# Mutations in an antibody Fv against an HMA domain-containing protein

Target, an HMA domain-containing protein: MKKTYKIEVDCASCALKMEDATKTVEGVKDACVNFMLQKMTVEFGDGQDDKKVMKAVLKACRKVEDDCEIEF

Starting Fv, numbered sequentially along each chain: VH: EVQLVESGGGLIQPGGSLRLSCVVSGFNIGRSFVSWIRQAPGKGLEWVSVIYHDGSTDYADSVKGRFTISRDSSQNTLYLQMNSLRAEDTAVYYCARGLNLRYAWGQGTLVTVSS VL: DIQMTQSPSPLSASVGDRVTITCQASQDIDDMLNWYQQKPGKAPKLLIHDADDLHAGVPSRFSGSGSGTDFTFTISSLQPEDIATYYCQQGLSTPFTFGGGTKVEIK

Backbone model:
């Protein structure tokens, strides 16, 4: 299952770091963070609670940019 | 340095309209989520509305259909158009950066709705 | 909507006292809870984000704890400048709701 979210990203290198950090989150199969579109796509593992996984994703992204916001 | 400065508050009769402005600096409003929050005199805080970086919006039920959030990215300015004002809309209105409101708030502008 | 129930309100304490304020969410918000201080005539000021993370520049006498639905805010040694109203706020989903506030006064 893939879902796309609105995300605040300050720079292209930050987007890549967020993408890498998101891929390490339990329940995430794959991820893409697009700086120009300010969008994040997350592919969830089978049977995952997408809201619970996205709480962990937001925390991971905030380690890259402290003021990051994701609409999920 | 992130700063937000609200203006446009005043005294208005019920049924009237006002437009509030919030001029921001230190961040790009076109890449940010920006919100309005209000506080009635002697009361607690109430989230009012948000505009996302893609221009989509969300509103508290109490203002839906009467208030419109918007922005002018070239002027780094957020707006709140308030129509069909009621006495219960009397409040200090703050603008704030972010969806969960954790970073920067303005100092507020007072709207009084009274006959 | 997620309701936030805050207690006590009001609260009177002496300088030097440990002050404890609690906040309960109507549903699980993980650690997505903020604490604000508001002095009369001023905008709210963020003290603590994500339940227990102290915001930059905030004195270490302020702290927070909790996860899920039950959260606690503590002032370890109350100072005169801490007279204010304190609010919790959930940051999980719109509408981003606030607790009713706790007015802290010096007795």
């Amino acid at each position: 299952m893939k879902k796309t979210y609105k995300i605040e990203v300050d720079c292209a290198s930050c987007a890549l770091k967020m993408e890498d950090a998101t891929k390490t989150v339990e329940g995430v199969k794959d991820a893409c963070v697009n700086f120009m579109l300010q969008k994040m796509t997350v592919e969830f593992g089978d049977g995952q609670d997408d809201k619970k996984v996205m709480k962990a994703v937001l925390k991971a992204c905030r380690k890259v940019e402290d003021d990051c916001e994701i609409e999920f | 340095e992130v700063q937000l400065v609200e203006s446009g508050g005043g005294l208005i009769q019920p049924g009237g309209s006002l437009r509030l402005s919030c001029v921001v600096s230190g961040f790009n409003i076109g890449r940010s989520f920006v919100s309005w929050i209000r506080q009635a005199p002697g009361k607690g805080l109430e989230w009012v509305s948000v505009i996302y970086h893609d221009g989509s919006t969300d509103y508290a039920d109490s203002v839906k259909g009467r208030f419109t959030i918007s922005r002018d990215s070239s002027q780094n300015t957020l707006y709140l158009q308030m129509n069909s004002l009621r006495a219960e809309d009397t409040a200090v209105y703050y603008c704030a950066r972010g969806l969960n409101l954790r970073y920067a708030w303005g100092q507020g502008t007072l709207v009084t709705v009274s006959s | 909507d997620i309701q936030m129930t805050q207690s006590p309100s009001p609260l009177s304490a002496s300088v030097g006292d440990r002050v404890t304020i609690t906040c309960q969410a109507s549903q699980d918000i993980d650690d997505m809870l903020n604490w604000y201080q508001q002095k009369p005539g001023k905008a709210p000021k963020l003290l603590i984000h994500d339940a227990d993370d102290l915001h930059a520049g905030v004195p270490s006498r302020f702290s927070g704890s909790g996860s899920g639905t039950d959260f606690t805010f503590t002032i370890s040694s109350l100072q005169p400048e801490d007279i204010a109203t304190y609010y919790c706020q959930q940051g999980l989903s719109t509408p981003f709701t606030f607790g009713g506030g706790t007015k802290v006064e010096i007795k």

All structures and outcomes described here were predicted by computation, not measured.

Mutant 1. VL I29D, D31E and L92V were scored together, and the verdict was a predicted loss. VL Asp31 had formed a salt bridge with target Lys59, while the other two positions had made little or no contact. The mutant could not be placed reliably on the target, so the cause remained unclear.

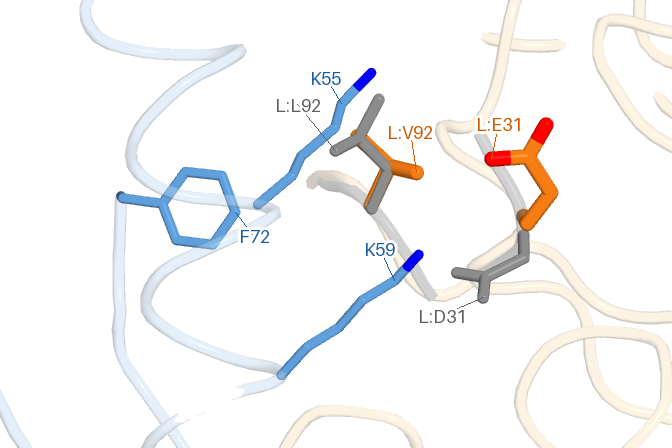
VL D31E and L92V overlaid on the earlier pose, with old side chains in gray, new ones in orange and target Lys55, Lys59 and Phe72 in blue. Here and below, any dashes link polar atoms that lie close in one sampled model; the text follows the consensus of the predictions, so the two can differ.

Mutant 2. VH N100R likely favored complex formation and became the running best. The asparagine in CDR-H3 had only grazed target Arg62 and Glu69. Arginine lay against target Leu58, Glu69 and Phe72, made a salt bridge and a backbone hydrogen bond with Glu69, and bonded to the Ile70 backbone. Its reach and charge apparently outweighed any repulsion from nearby target Arg62.

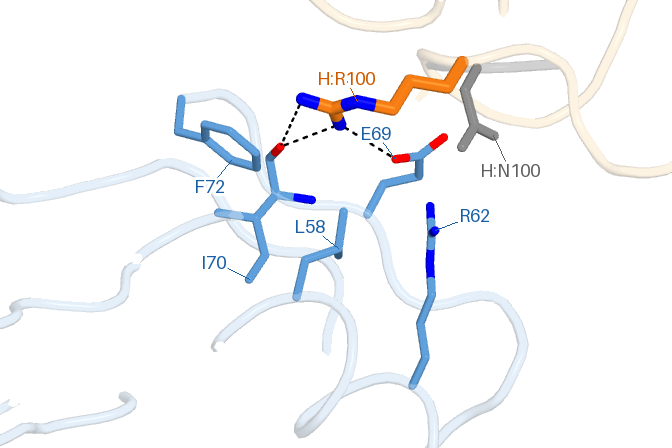
VH N100R with target Leu58, Arg62, Glu69, Ile70 and Phe72.

Mutant 3. With VH R31S and VL I29Q, the interface was likely worse than that of the running best. VH Arg31 in CDR-H1 had rested on target Phe35, whereas serine met target Gln38. VL position 29 made no steady contact with either side chain, although neighboring VL Asp30 lost its hold on target Lys55.

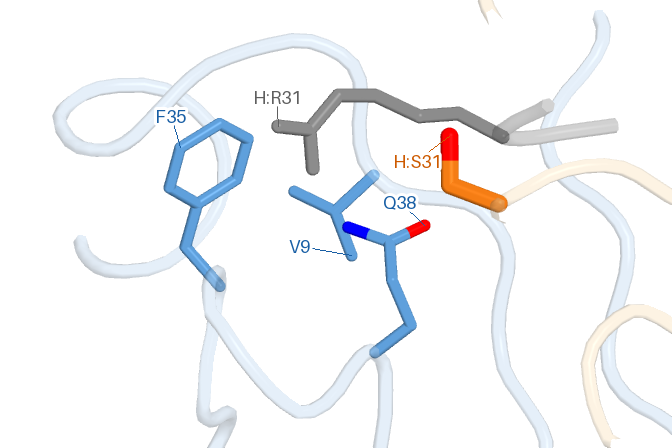
VH R31S with target Val9, Phe35 and Gln38.

Mutant 4. The interface after VH R31S alone was plausibly much less stable. Contact again shifted from target Phe35 to Gln38. Salt bridges from VH Arg97 to target Asp67 and from VH Arg100 to target Glu69 also disappeared, though Arg97 gained one with target Asp10. The long arginine at VH position 31 may have helped seat the surrounding loops.

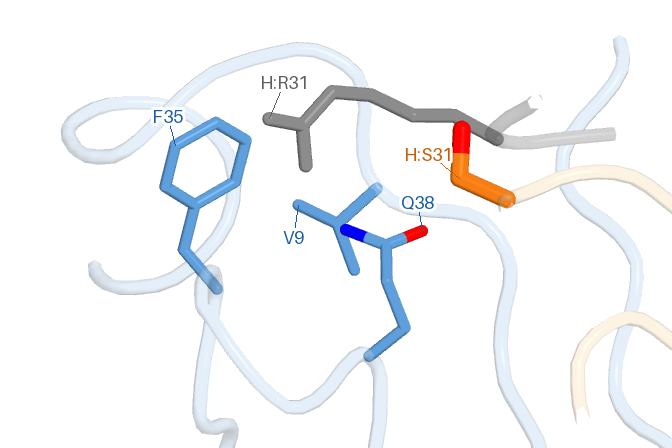
VH R31S beside target Val9, Phe35 and Gln38.

Mutant 5. VH F33V was modelled as a severely compromised binder. VH Phe33 had covered target Lys6, Ile7, Glu8 and Glu69 and made a backbone hydrogen bond to Glu8. Valine scarcely reached Glu8, and VH Leu99 and Arg100 lost their backbone bonds to target Glu69. The ring probably filled a space that valine was too small to occupy.

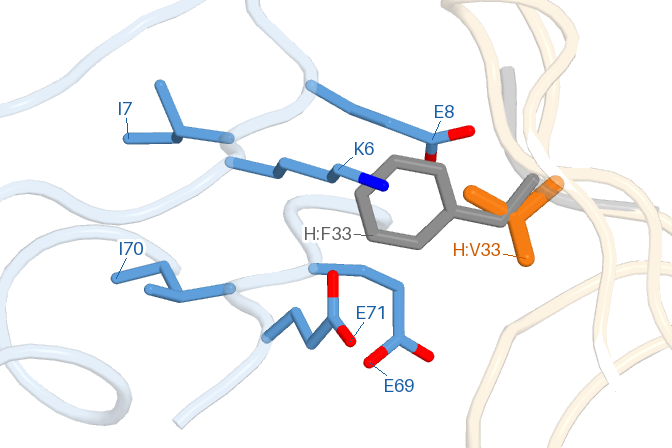
VH F33V with target Lys6 to Glu8 and Glu69 to Glu71.

Mutant 6. Against the running best, VH F33Q with VL I29L likely lost on binding by a wide margin. No dependable pose emerged. Removal of the VH Phe33 ring was the likelier cause, given mutant 5 and the lack of steady contacts at VL Ile29, but the two mutations were not separated.

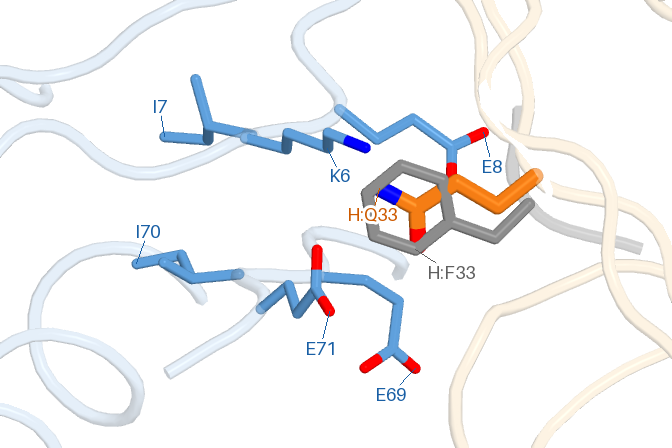
VH F33Q with target Lys6 to Glu8 and Glu69 to Glu71.

Mutant 7. VH R31S, S32H and R97H were scored as a predicted loss. VH His32 pressed against target Glu8, which serine had only brushed. However, VH Ser31 gave up target Phe35, and VH His97 lacked arginine's salt bridge to target Asp67. R31S, already costly alone, could have accounted for the decline.

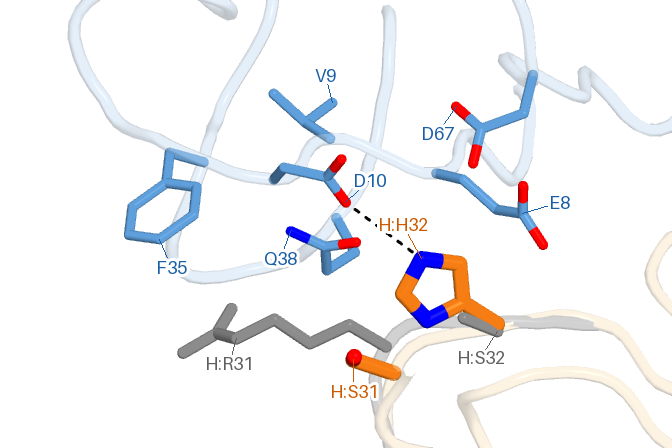
VH R31S and S32H with target Glu8, Asp10, Phe35, Gln38 and Asp67.

Mutant 8. VH Y52H, G98V and Y103D likely disfavored complex formation strongly. VH Tyr52 had leaned on target Lys6 and Glu71, VH Tyr103 on target Asp66 and Asp67, and VH Gly98 had hardly touched target Glu69. The mutant's placement was too uncertain for contacts to explain the result.

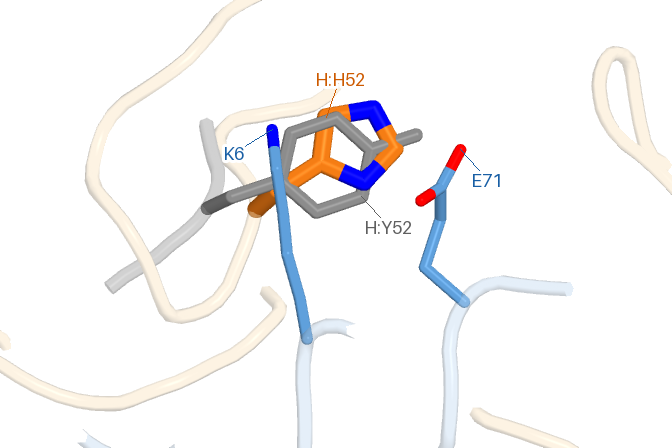
VH Y52H overlaid on the earlier pose, with target Lys6 and Glu71.

Mutant 9. The interface for VL I29Q was likely about equal to that of the running best, and the mutation was not kept. Neither side chain at this CDR-L1 position engaged the target steadily. This pointed to VH R31S as the damaging part of mutant 3.

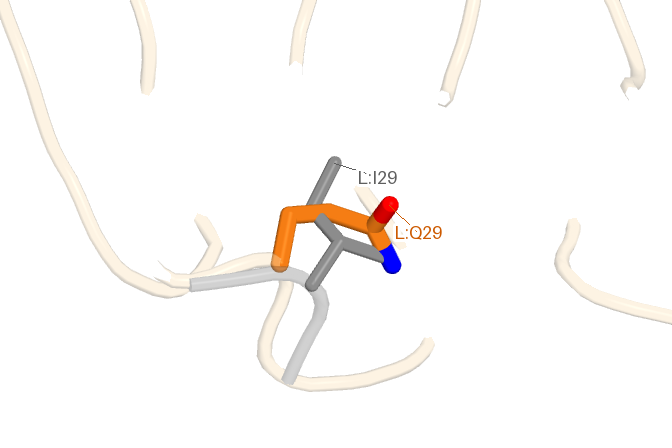
VL I29Q, with no target residue close enough to be drawn.

Mutant 10. After VH Y52N, the interface was plausibly less stable. In CDR-H2, tyrosine's packing against target Lys6 and Glu71 gave way to a hydrogen bond with Glu71, and VH Phe33 shifted from target Ile7 to Glu71. The short amide apparently did not make up for the lost contact with Lys6.

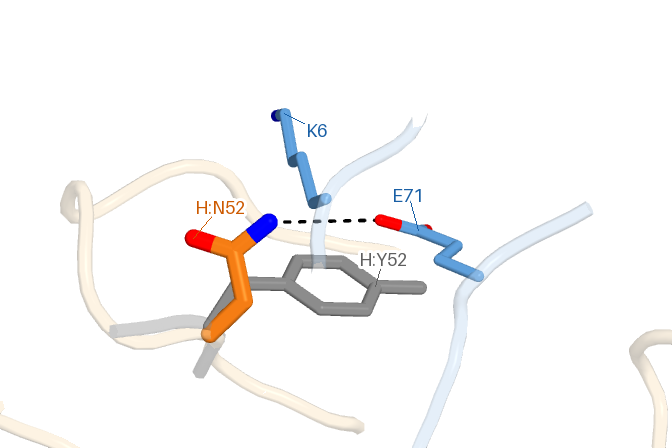
VH Y52N with target Lys6 and Glu71.

Mutant 11. VH D54K behaved in the prediction as a badly compromised binder. VH Asp54 had formed a salt bridge with target Lys6, and the mutant found no reliable pose. Reversing the charge probably turned that attraction into repulsion.

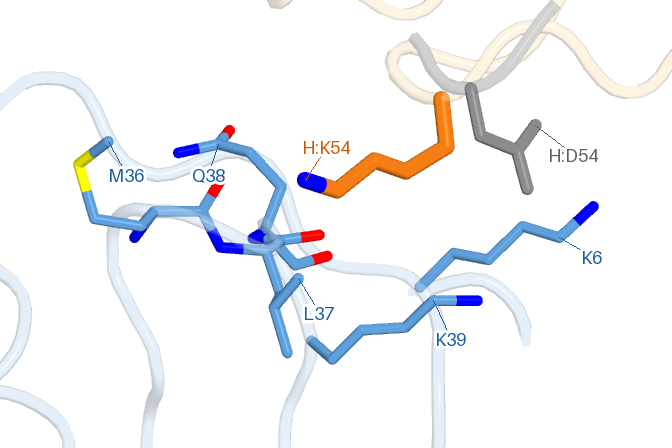
VH D54K overlaid on the earlier pose, with target Lys6 and Met36 to Lys39.

Mutant 12. Against the running best, VH Y103D likely tied on binding and was not carried forward. Tyrosine had contacted target Asp66 and Asp67 and bonded to the Asp66 backbone. Aspartate lost these contacts and put a like charge near Asp67, so the contacts did not explain the tie. The result did suggest that Y103D alone had not caused the loss in mutant 8.

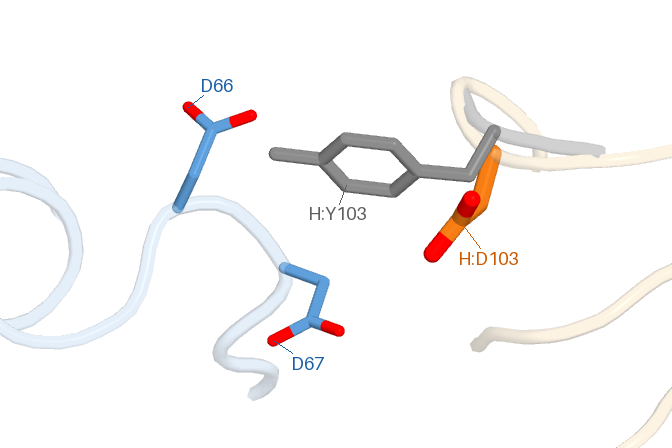
VH Y103D with target Asp66 and Asp67.

Mutant 13. VH D54S, G98P and R100I were scored together, and the verdict was a large predicted loss. They removed the side chains that had formed salt bridges with target Lys6 and Glu69, and put a rigid proline in place of a flexible CDR-H3 glycine. Any of these could have contributed, and no trustworthy pose was obtained.

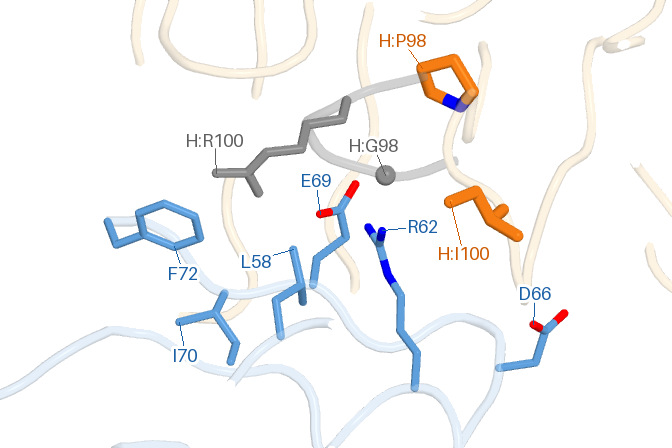
VH R100I and G98P overlaid on the earlier pose, with target Leu58, Arg62, Asp66, Glu69, Ile70 and Phe72.

Mutant 14. VH R100M likely disfavored complex formation. Methionine kept the contact with target Leu58 and the backbone bond to target Glu69, but lost the Glu69 salt bridge, the bond to Ile70 and the packing against Phe72. A long nonpolar chain seemed to replace only part of what arginine had supplied.

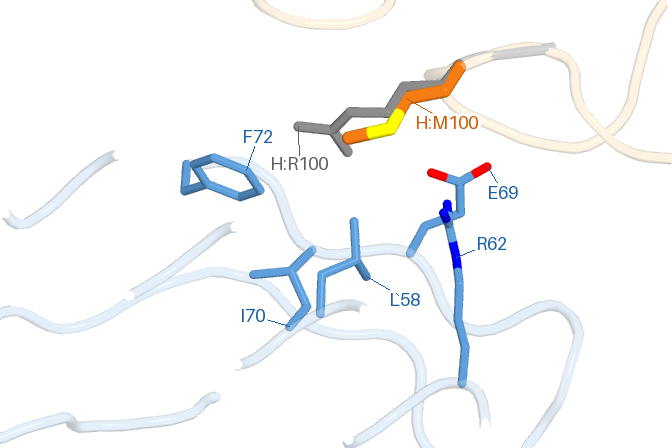
VH R100M with target Leu58, Arg62, Glu69, Ile70 and Phe72.

Mutant 15. With VH R31K, F33Y and R102L, the interface was likely worse than that of the running best. VH Lys31 lost target Phe35. VH Tyr33 hydrogen-bonded to target Glu71 but left target Lys6, Ile7 and Glu8, and VH His53 lost its bonds to the target backbone. VH Leu102 removed a positive charge from beside target Arg62, but the other losses presumably outweighed any benefit.

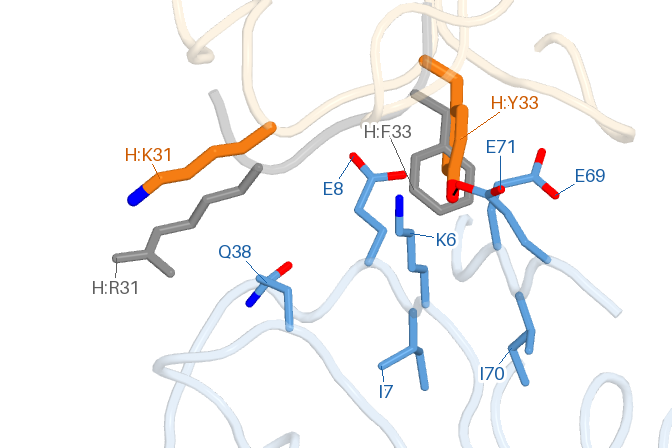
VH F33Y and R31K with target Lys6 to Glu8, Gln38 and Glu69 to Glu71.

Mutant 16. The interface after VH S32H, R97H and R102F was plausibly more stable, and all three joined N100R in the running best. VH His32 lay more fully against target Glu8 than serine had and hydrogen-bonded to Asp10. VH His97 traded the salt bridge with target Asp67 for a hydrogen bond to Glu8. VH Phe102 made no steady contact but removed the like charge near target Arg62, against which VH Leu101 now settled. Both histidines had appeared in mutant 7, so keeping VH Arg31, adding Phe102, or both probably made the difference.

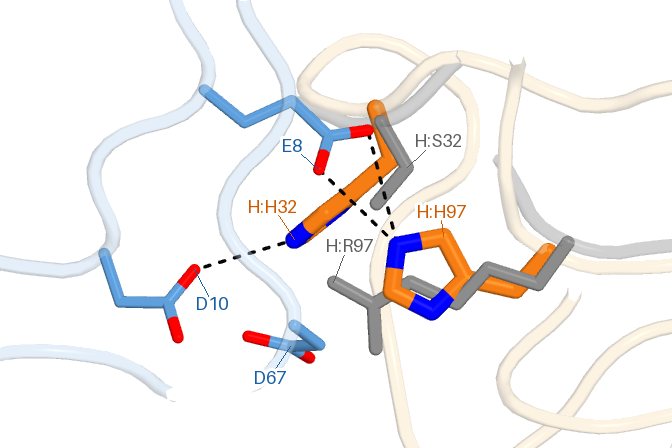
VH R97H and S32H with target Glu8, Asp10 and Asp67.

Mutant 17. VH Y52Q with H53N was modelled as an improved binder, and both mutations were kept. VH Gln52 replaced tyrosine's packing with a hydrogen bond to target Lys6, which the shorter asparagine of mutant 10 had not made. VH Asn53 retained only histidine's bond to the target Ile7 backbone. VH Arg31 moved to bond with the target Phe35 backbone and lie against Gln38. Neither mutation was tested alone, so the gain belonged to the pair.

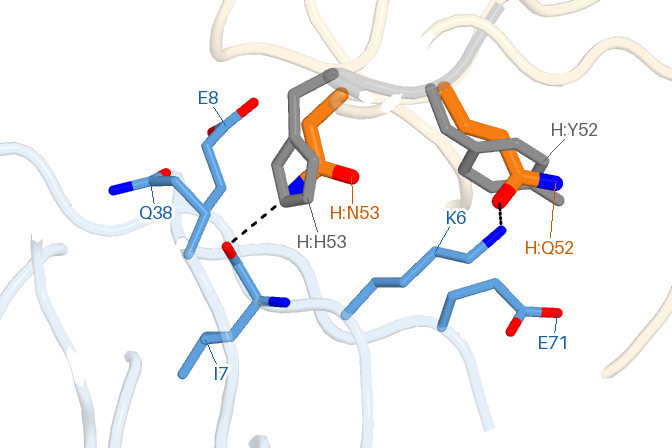
VH H53N and Y52Q with target Lys6, Ile7, Glu8, Gln38 and Glu71.

The best design overall was mutant 17, carrying VH S32H, Y52Q, H53N, R97H, N100R and R102F with an unchanged VL. It was predicted to be far better than the start, and its interface was modelled with confidence.

Final Fv: VH: EVQLVESGGGLIQPGGSLRLSCVVSGFNIGRHFVSWIRQAPGKGLEWVSVIQNDGSTDYADSVKGRFTISRDSSQNTLYLQMNSLRAEDTAVYYCAHGLRLFYAWGQGTLVTVSS VL: DIQMTQSPSPLSASVGDRVTITCQASQDIDDMLNWYQQKPGKAPKLLIHDADDLHAGVPSRFSGSGSGTDFTFTISSLQPEDIATYYCQQGLSTPFTFGGGTKVEIK

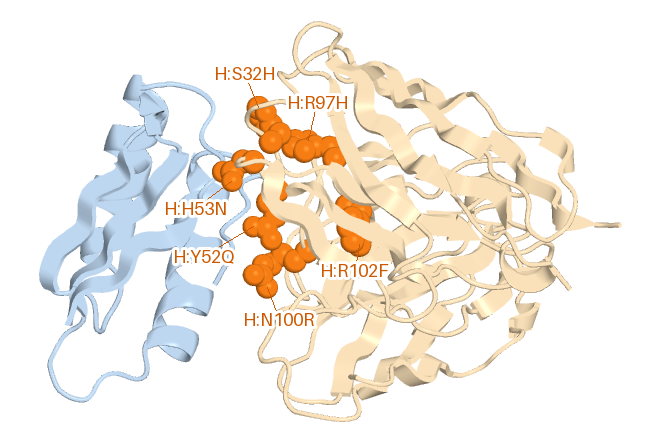
The whole final complex, with the target in pale blue, the binder in pale orange and side chains that differ from the start as orange spheres.

The predictions favored a binder whose VH loops gripped two target stretches, Lys6 to Asp10 and Glu69 to Phe72. VH position 33 was best served by a phenyl ring spanning both, and position 100 by an arginine offering length and hydrogen bond donors, while the backbone of VH residues 99 to 101 bonded to target Glu69. They also favored arginine at VH 31, near target Phe35, and an acidic side chain at VH 54, facing target Lys6.

Other preferences emerged only in combination: histidines at VH 32 and 97 near target Glu8 with an uncharged phenylalanine at VH 102, and glutamine at VH 52 with asparagine at VH 53. VL Asp31 and Asp50 supplied salt bridges to Lys59 and Arg62 on a target helix, though neither was tested alone. VL 29 and VH 103 each tolerated a substitution. The predictions argued against small side chains at VH 31 or 33, asparagine alone at VH 52, a positive charge at VH 54 and a nonpolar replacement for VH Arg100.